# Side-chain recognition between a minibinder and a Costars domain

The target was a Costars domain-containing protein from Rhabditida.

Target sequence: MLAQRAGVHVCREILFLCEIINENAEGEEPHKWIKFGKLFYVYAFYSDKLVGMLIRARKYGLVDFEGEMLYQKQDDEKIVTMMMPIAEIRTRMQASGDPKNCVALKGK

Starting minibinder: PSLEERLEELVRRGYDLAERYARYNPELAEEIREAVRTAERDPSRHALMMIIMMLREAAYDPNLTDEQLAAEFKDLIEFVKDYIKNQ

The two are predicted to dock like this:
């Protein structure tokens, strides 16, 4: 139904965010990194909901960053770090099948 | 080519790829068709972003063993990105 479809879209948006980070990040897997200011600029091409998506992605252990919030300009130099390889993220999100719990637990 | 002509090409290629992909994931193939229809009627940034997200999900589907088809999905993703840039 409409609510369930919205949940599926949120999981797809979280994955998309991780893919955009991975494409624009520096360093090497599993902990590639990007400055928040750069990510904000790149992600604005697609959506203005970056901070909300980053918080959700951190909840699932997909990315990490310092602080409770990220504010444009103030936090442009703060680092957003991938916490696992993008291929693993794809696998775990596909295996979940549950729009309210986007990431399958490892080994389960 | 005009924006209208580019949109027509996006739509044609989207339907072609979805048809060829259906055997791997018929549900995602139908969602791609629905997203393409939505953009055909109104190519908003959100509608085009939804297409890109679904095309990437197909392109990186671990069950998609046809490497040429995966490459065609990636090419269409770039086409849609270019369409967004030129709106």

All structures and effects on binding described here were computed, and none was measured in an experiment.

## Salt bridges from helices 2 and 4

The first round made p.Glu31Ser in binder helix 2, where the glutamate had formed a salt bridge with target Arg12. The change was predicted to be neutral, and the starting design remained the current lead. Serine scarcely reached Arg12, suggesting that this ion pair contributed little.

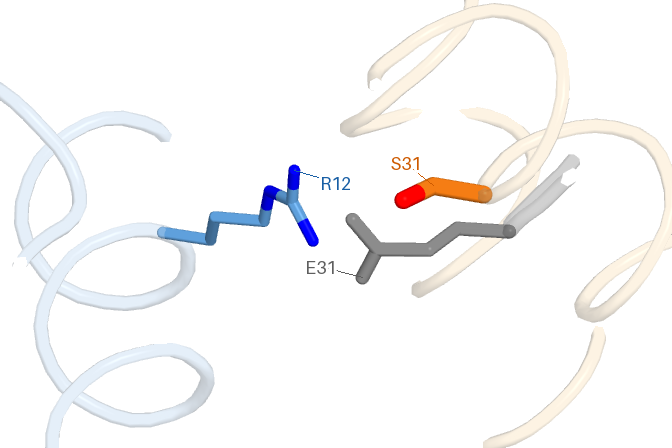
The p.Glu31Ser change beside target Arg12, with the old side chain gray, the new one orange and the target residue blue. Throughout, dashed lines are the polar contacts of just the one model drawn; the discussion ignores those that don't recur across predictions.

In p.Tyr60Leu/p.Lys81Gln, the helix 3 tyrosine had rested against target Arg90, and the helix 4 lysine had paired with target Glu23. Predicted binding was about the same, and neither change was kept. Leu60 made no lasting contact, but Gln81 met target Phe45 and hydrogen-bonded to target Tyr46, perhaps offsetting the losses.

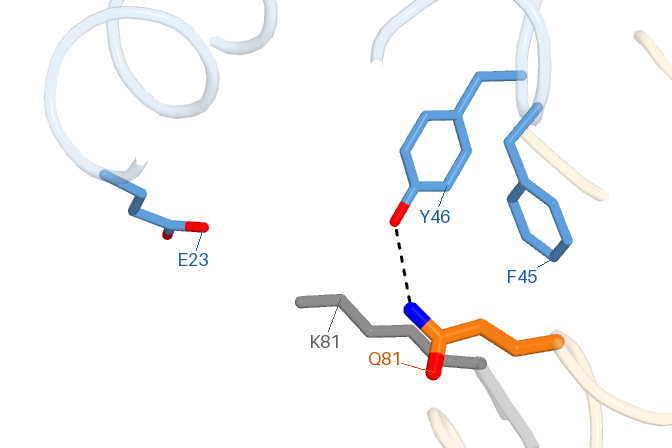
The p.Lys81Gln change with target Glu23, Phe45 and Tyr46.

## Along helix 3

Next came p.Arg45Asn/p.Tyr60Met. Binder Arg45 had hydrogen-bonded to the backbone of target Ala44 and lain against target Phe45 and Tyr46, while Tyr60 had touched target Arg90. The calculation disfavored the pair. Met60 still reached Arg90, and Asn45 still touched Tyr46 but bonded to the Phe45 backbone instead. The shorter side chain may have covered this aromatic patch less well, although the two changes were not separated.

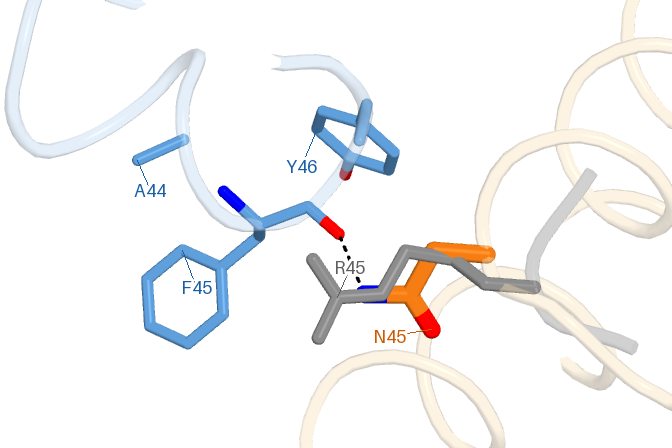
The p.Arg45Asn change with target Ala44, Phe45 and Tyr46.

The pair p.Ser44Gly/p.Met50Asn altered a loop serine with no consistent target contact and a methionine that had leaned on target His9. It was predicted to be beneficial and became the current lead. Gly44 also stayed clear of the target, Asn50 only grazed His9, and binder Lys81 gained contact with target Tyr46. A more flexible loop or a polar neighbor for the histidine could have been responsible.

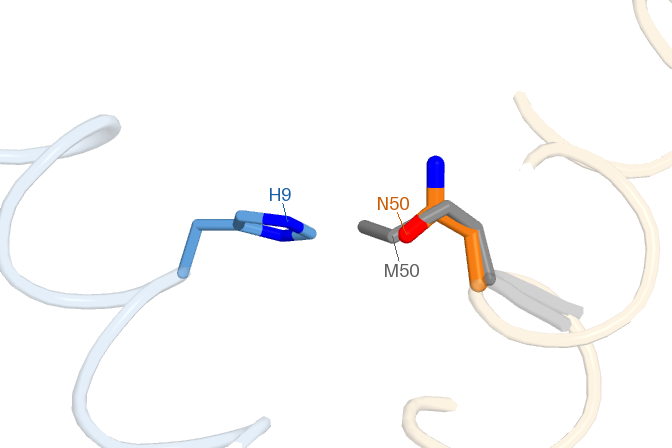
The p.Met50Asn change beside target His9.

On this background, p.Tyr60Ser/p.Lys81Val replaced the ring lying against target Arg90 and the lysine engaging target Glu23 and Tyr46. Predicted binding was much weaker. Ser60 merely brushed target Arg90 and Gln94, while Val81 offered no salt bridge and hardly met Tyr46. Both side chains were probably too short to replace what had been removed.

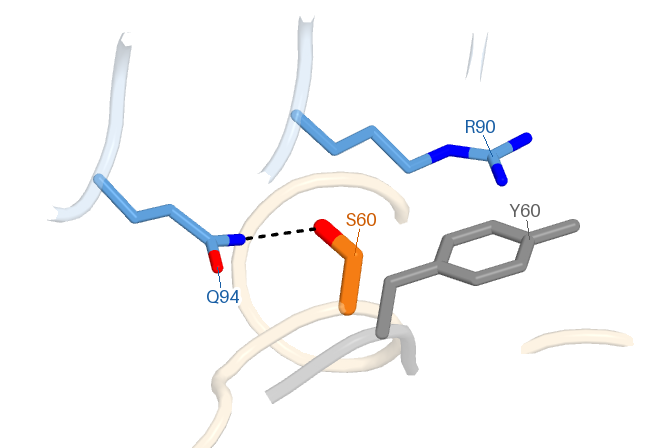
The p.Tyr60Ser change with target Arg90 and Gln94.

The reversion p.Asn50Met restored methionine where asparagine had lightly touched target His9, leaving binder Gly44 in place. It gave a poorer predicted binder. Packing against His9 returned, but binder Lys81 lost target Tyr46. This isolated a preference for asparagine over methionine, possibly because of its polarity, and showed that closer packing need not be favorable.

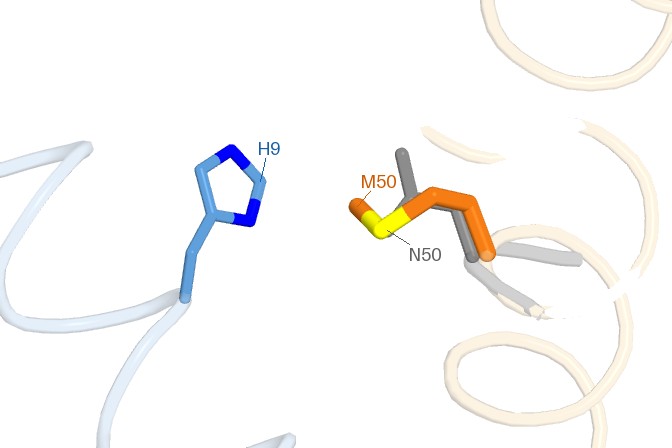
The p.Asn50Met change beside target His9.

## The aromatic patch and its charged neighbors

With p.Glu31Arg/p.Arg45His, the binder reversed the charge paired with target Arg12 and replaced the arginine that had contacted target Ala44 and Phe45. The combination was predicted to be highly deleterious. No reliable binding arrangement emerged, so new contacts could not be assigned. Repulsion from Arg12 and histidine's shorter reach were both plausible causes.

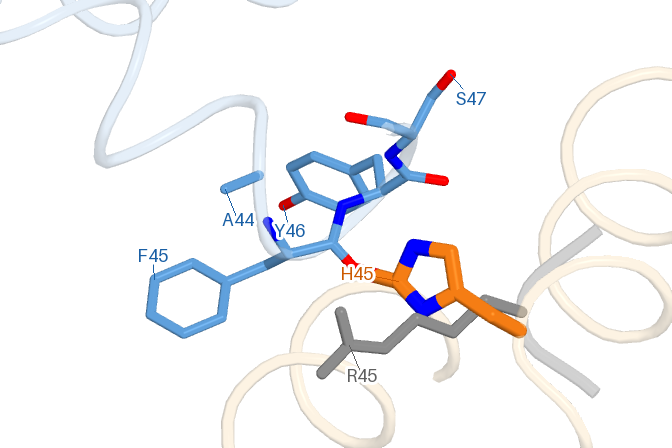
The p.Arg45His change with target Ala44, Phe45, Tyr46 and Ser47.

In p.Thr38Ile/p.Lys85Arg, the helix 2 threonine had lacked a regular target partner, and the helix 4 lysine had rested on target Phe45. The pair was predicted to be harmful. Ile38 found no partner either, and Arg85 kept Phe45. However, binder Arg45 lost its bond to target Ala44, and binder Lys81 lost target Glu23 and Tyr46, suggesting an indirect cost.

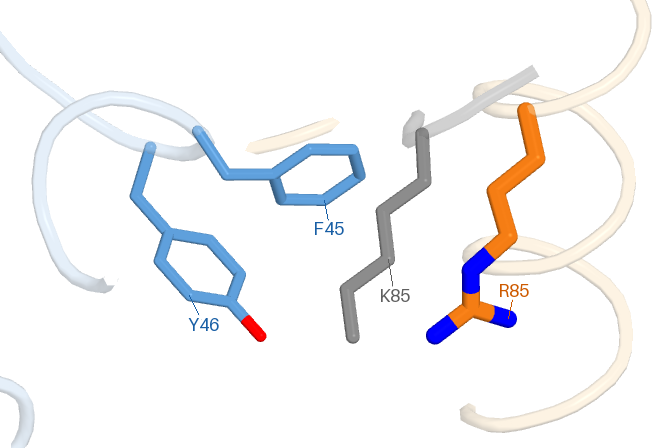
The p.Lys85Arg change with target Phe45 and Tyr46.

The following round, p.Asn50Glu/p.Lys81Glu, put acids in place of the asparagine skimming target His9 and the lysine contacting target Glu23 and Tyr46. The calculation favored this design, which became the current lead. Glu50 remained at the fringe of His9. Glu81 gave up the salt bridge but lay against target Phe45 and Tyr46, hydrogen-bonding to the latter. Farther away, binder Met54 met target Arg12, and binder Asp61 and Pro62 engaged target Gln94. This round alone could not assign the gain to either change.

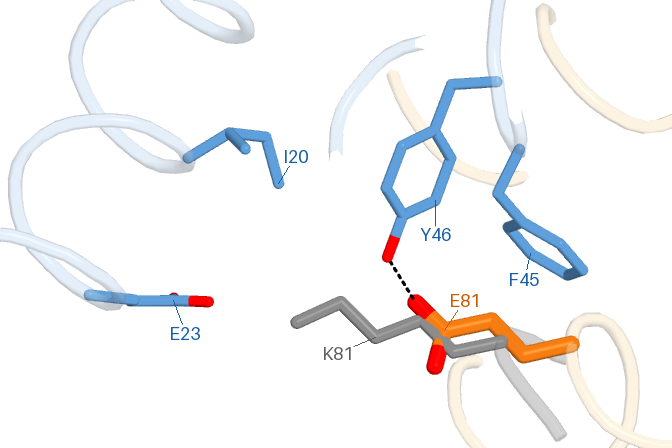
The p.Lys81Glu change with target Ile20, Glu23, Phe45 and Tyr46.

Then p.Glu81Lys reverted only the glutamate lying against target Phe45 and Tyr46. Predicted binding was stronger, and the current lead now carried Gly44, Glu50 and Lys81. The lysine regained its salt bridge to target Glu23 while touching Tyr46. Hydrogen bonds also formed from binder Glu50, Arg45 and the Tyr60 backbone to target His9, Ala44 and Gln94, respectively. Together, the two rounds pointed to Glu50 as the helpful change, probably as a partner for histidine, with a positive charge preferred near Glu23.

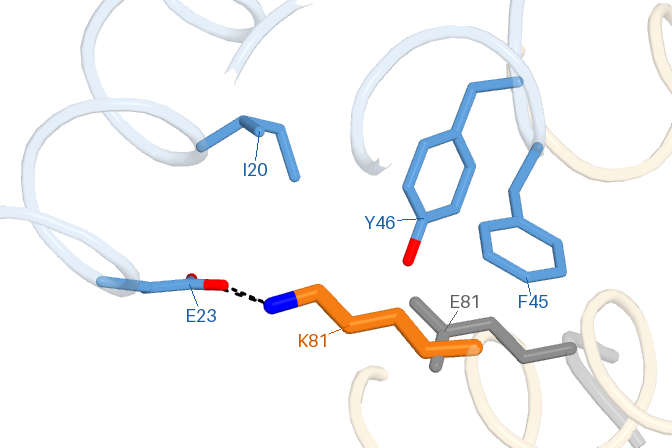
The p.Glu81Lys change with target Ile20, Glu23, Phe45 and Tyr46.

## The end of helix 4

Before p.Ile84Leu/p.Lys85Arg, the isoleucine had touched both target Phe45 and Tyr46, and the lysine Phe45 alone. The calculation strongly disfavored the pair. Both new residues contacted only Phe45, and binder Arg56 sat near the like charge of target Arg90. Leucine's different branching may have spoiled the fit, though Arg85 had also appeared in an earlier disfavored pair.

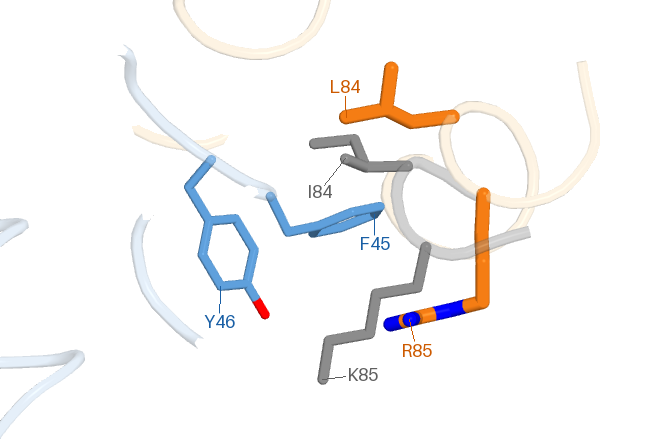
The p.Ile84Leu/p.Lys85Arg changes with target Phe45 and Tyr46.

The single change p.Ile84Met replaced the same isoleucine against the two target rings. The result was a much poorer predicted binder. Like leucine, methionine kept Phe45 but lost Tyr46, as did binder Lys81 with the latter ring, and binder Arg56 again approached target Arg90. Hydrophobicity was apparently insufficient without isoleucine's compact, beta-branched shape.

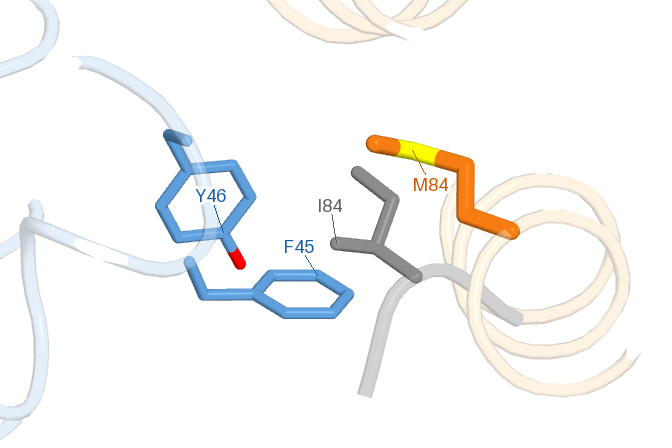
The p.Ile84Met change with target Phe45 and Tyr46.

## Charged side chains across the binding face

In helix 2, p.Glu27Arg/p.Glu31Gln replaced one acid that had just reached target Met1 and another paired with target Arg12. Predicted binding was weaker. Arg27 had no persistent partner, and Gln31 only skirted Arg12. Because serine had earlier removed that salt bridge harmlessly, the larger shift toward positive charge may have mattered more than the lost contact.

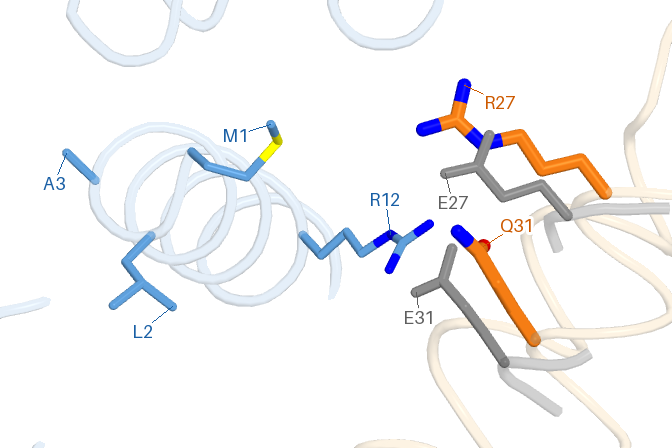
The p.Glu27Arg/p.Glu31Gln changes with target Met1, Leu2, Ala3 and Arg12.

The change p.Arg45Phe exchanged an arginine that had hydrogen-bonded to the target backbone at Ala44 and Tyr46 while lying against Phe45 and Tyr46. It was predicted to be very harmful, and the binder could not be placed with confidence. A phenyl ring cannot donate those hydrogen bonds, so the site probably needed arginine's polar tip as well as its length.

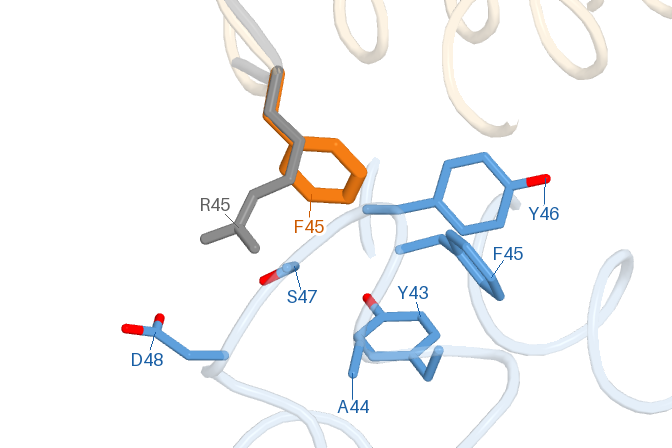
The p.Arg45Phe variant laid onto the earlier design's pose, with target Tyr43, Ala44, Phe45, Tyr46, Ser47 and Asp48.

Farther along helix 3, p.Arg56Tyr replaced an arginine that had formed salt bridges with target Glu19 and Glu23. The change was predicted to be beneficial and joined the current lead. Tyr56 settled against target Phe16 and Glu19 and hydrogen-bonded to Glu23, while binder Arg45 gained a bond to the target Phe45 backbone. A ring bearing a hydroxyl seemed to suit this partly aromatic, partly acidic surface better than a flexible cation.

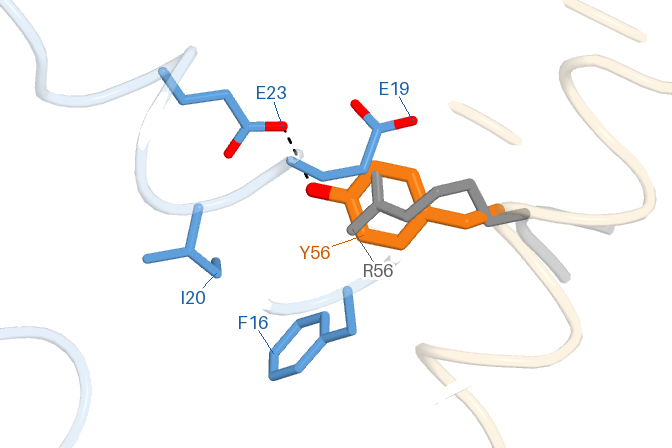
The p.Arg56Tyr change with target Phe16, Glu19, Ile20 and Glu23.

In helix 4, p.Lys85Phe replaced the lysine resting on target Phe45. It was predicted to be neutral and was not retained. Phe85 reached both target Phe45 and Tyr46, but binder Lys81 lost Tyr46, so one contact may simply have been traded for another.

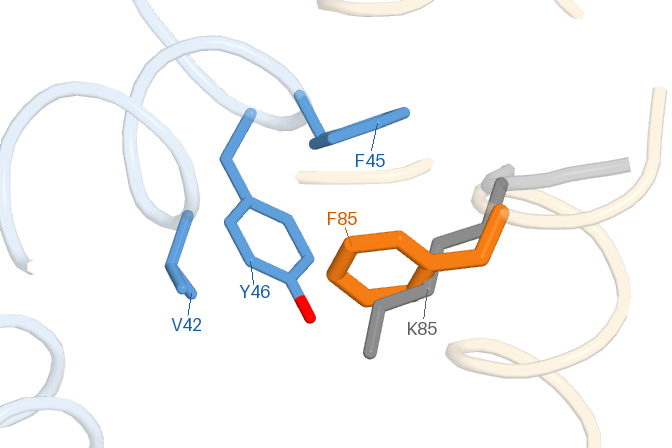
The p.Lys85Phe change with target Val42, Phe45 and Tyr46.

## The assembled interface

The best design carried p.Ser44Gly/p.Met50Glu/p.Arg56Tyr. It was a far better predicted binder than the start, with a confidently modelled interface.

Final sequence: PSLEERLEELVRRGYDLAERYARYNPELAEEIREAVRTAERDPGRHALMEIIMMLYEAAYDPNLTDEQLAAEFKDLIEFVKDYIKNQ

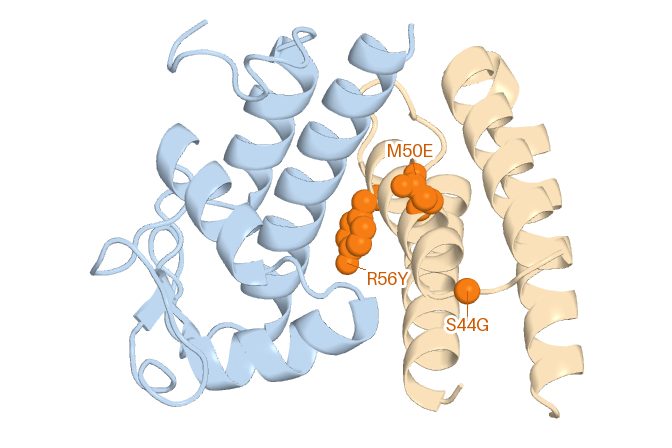
The whole final complex, with the target pale blue, the binder pale orange and side chains that differ from the start as orange spheres.

The predictions favored a binder that met the target's Phe45 and Tyr46 patch with a long backbone-bonding arginine at position 45 and a closely fitting isoleucine at 84. They also favored glutamate at 50 for target His9, tyrosine at 56 for target Phe16, Glu19 and Glu23, and lysine at 81 for Glu23. Binder Met49, Ile52 and Met53 formed a hydrophobic center around target Phe16, and binder Glu57 paired with target Arg12, although these were never varied. Binder Gly44 and Tyr60 were never tested alone.

Position 31 tolerated serine, and 85 tolerated phenylalanine. The calculations argued against phenylalanine at 45, methionine at 50 or 84, and glutamate at 81. On the less certain evidence of paired changes, they also discouraged added positive charge on helix 2, arginine at 85, and small side chains at both 60 and 81.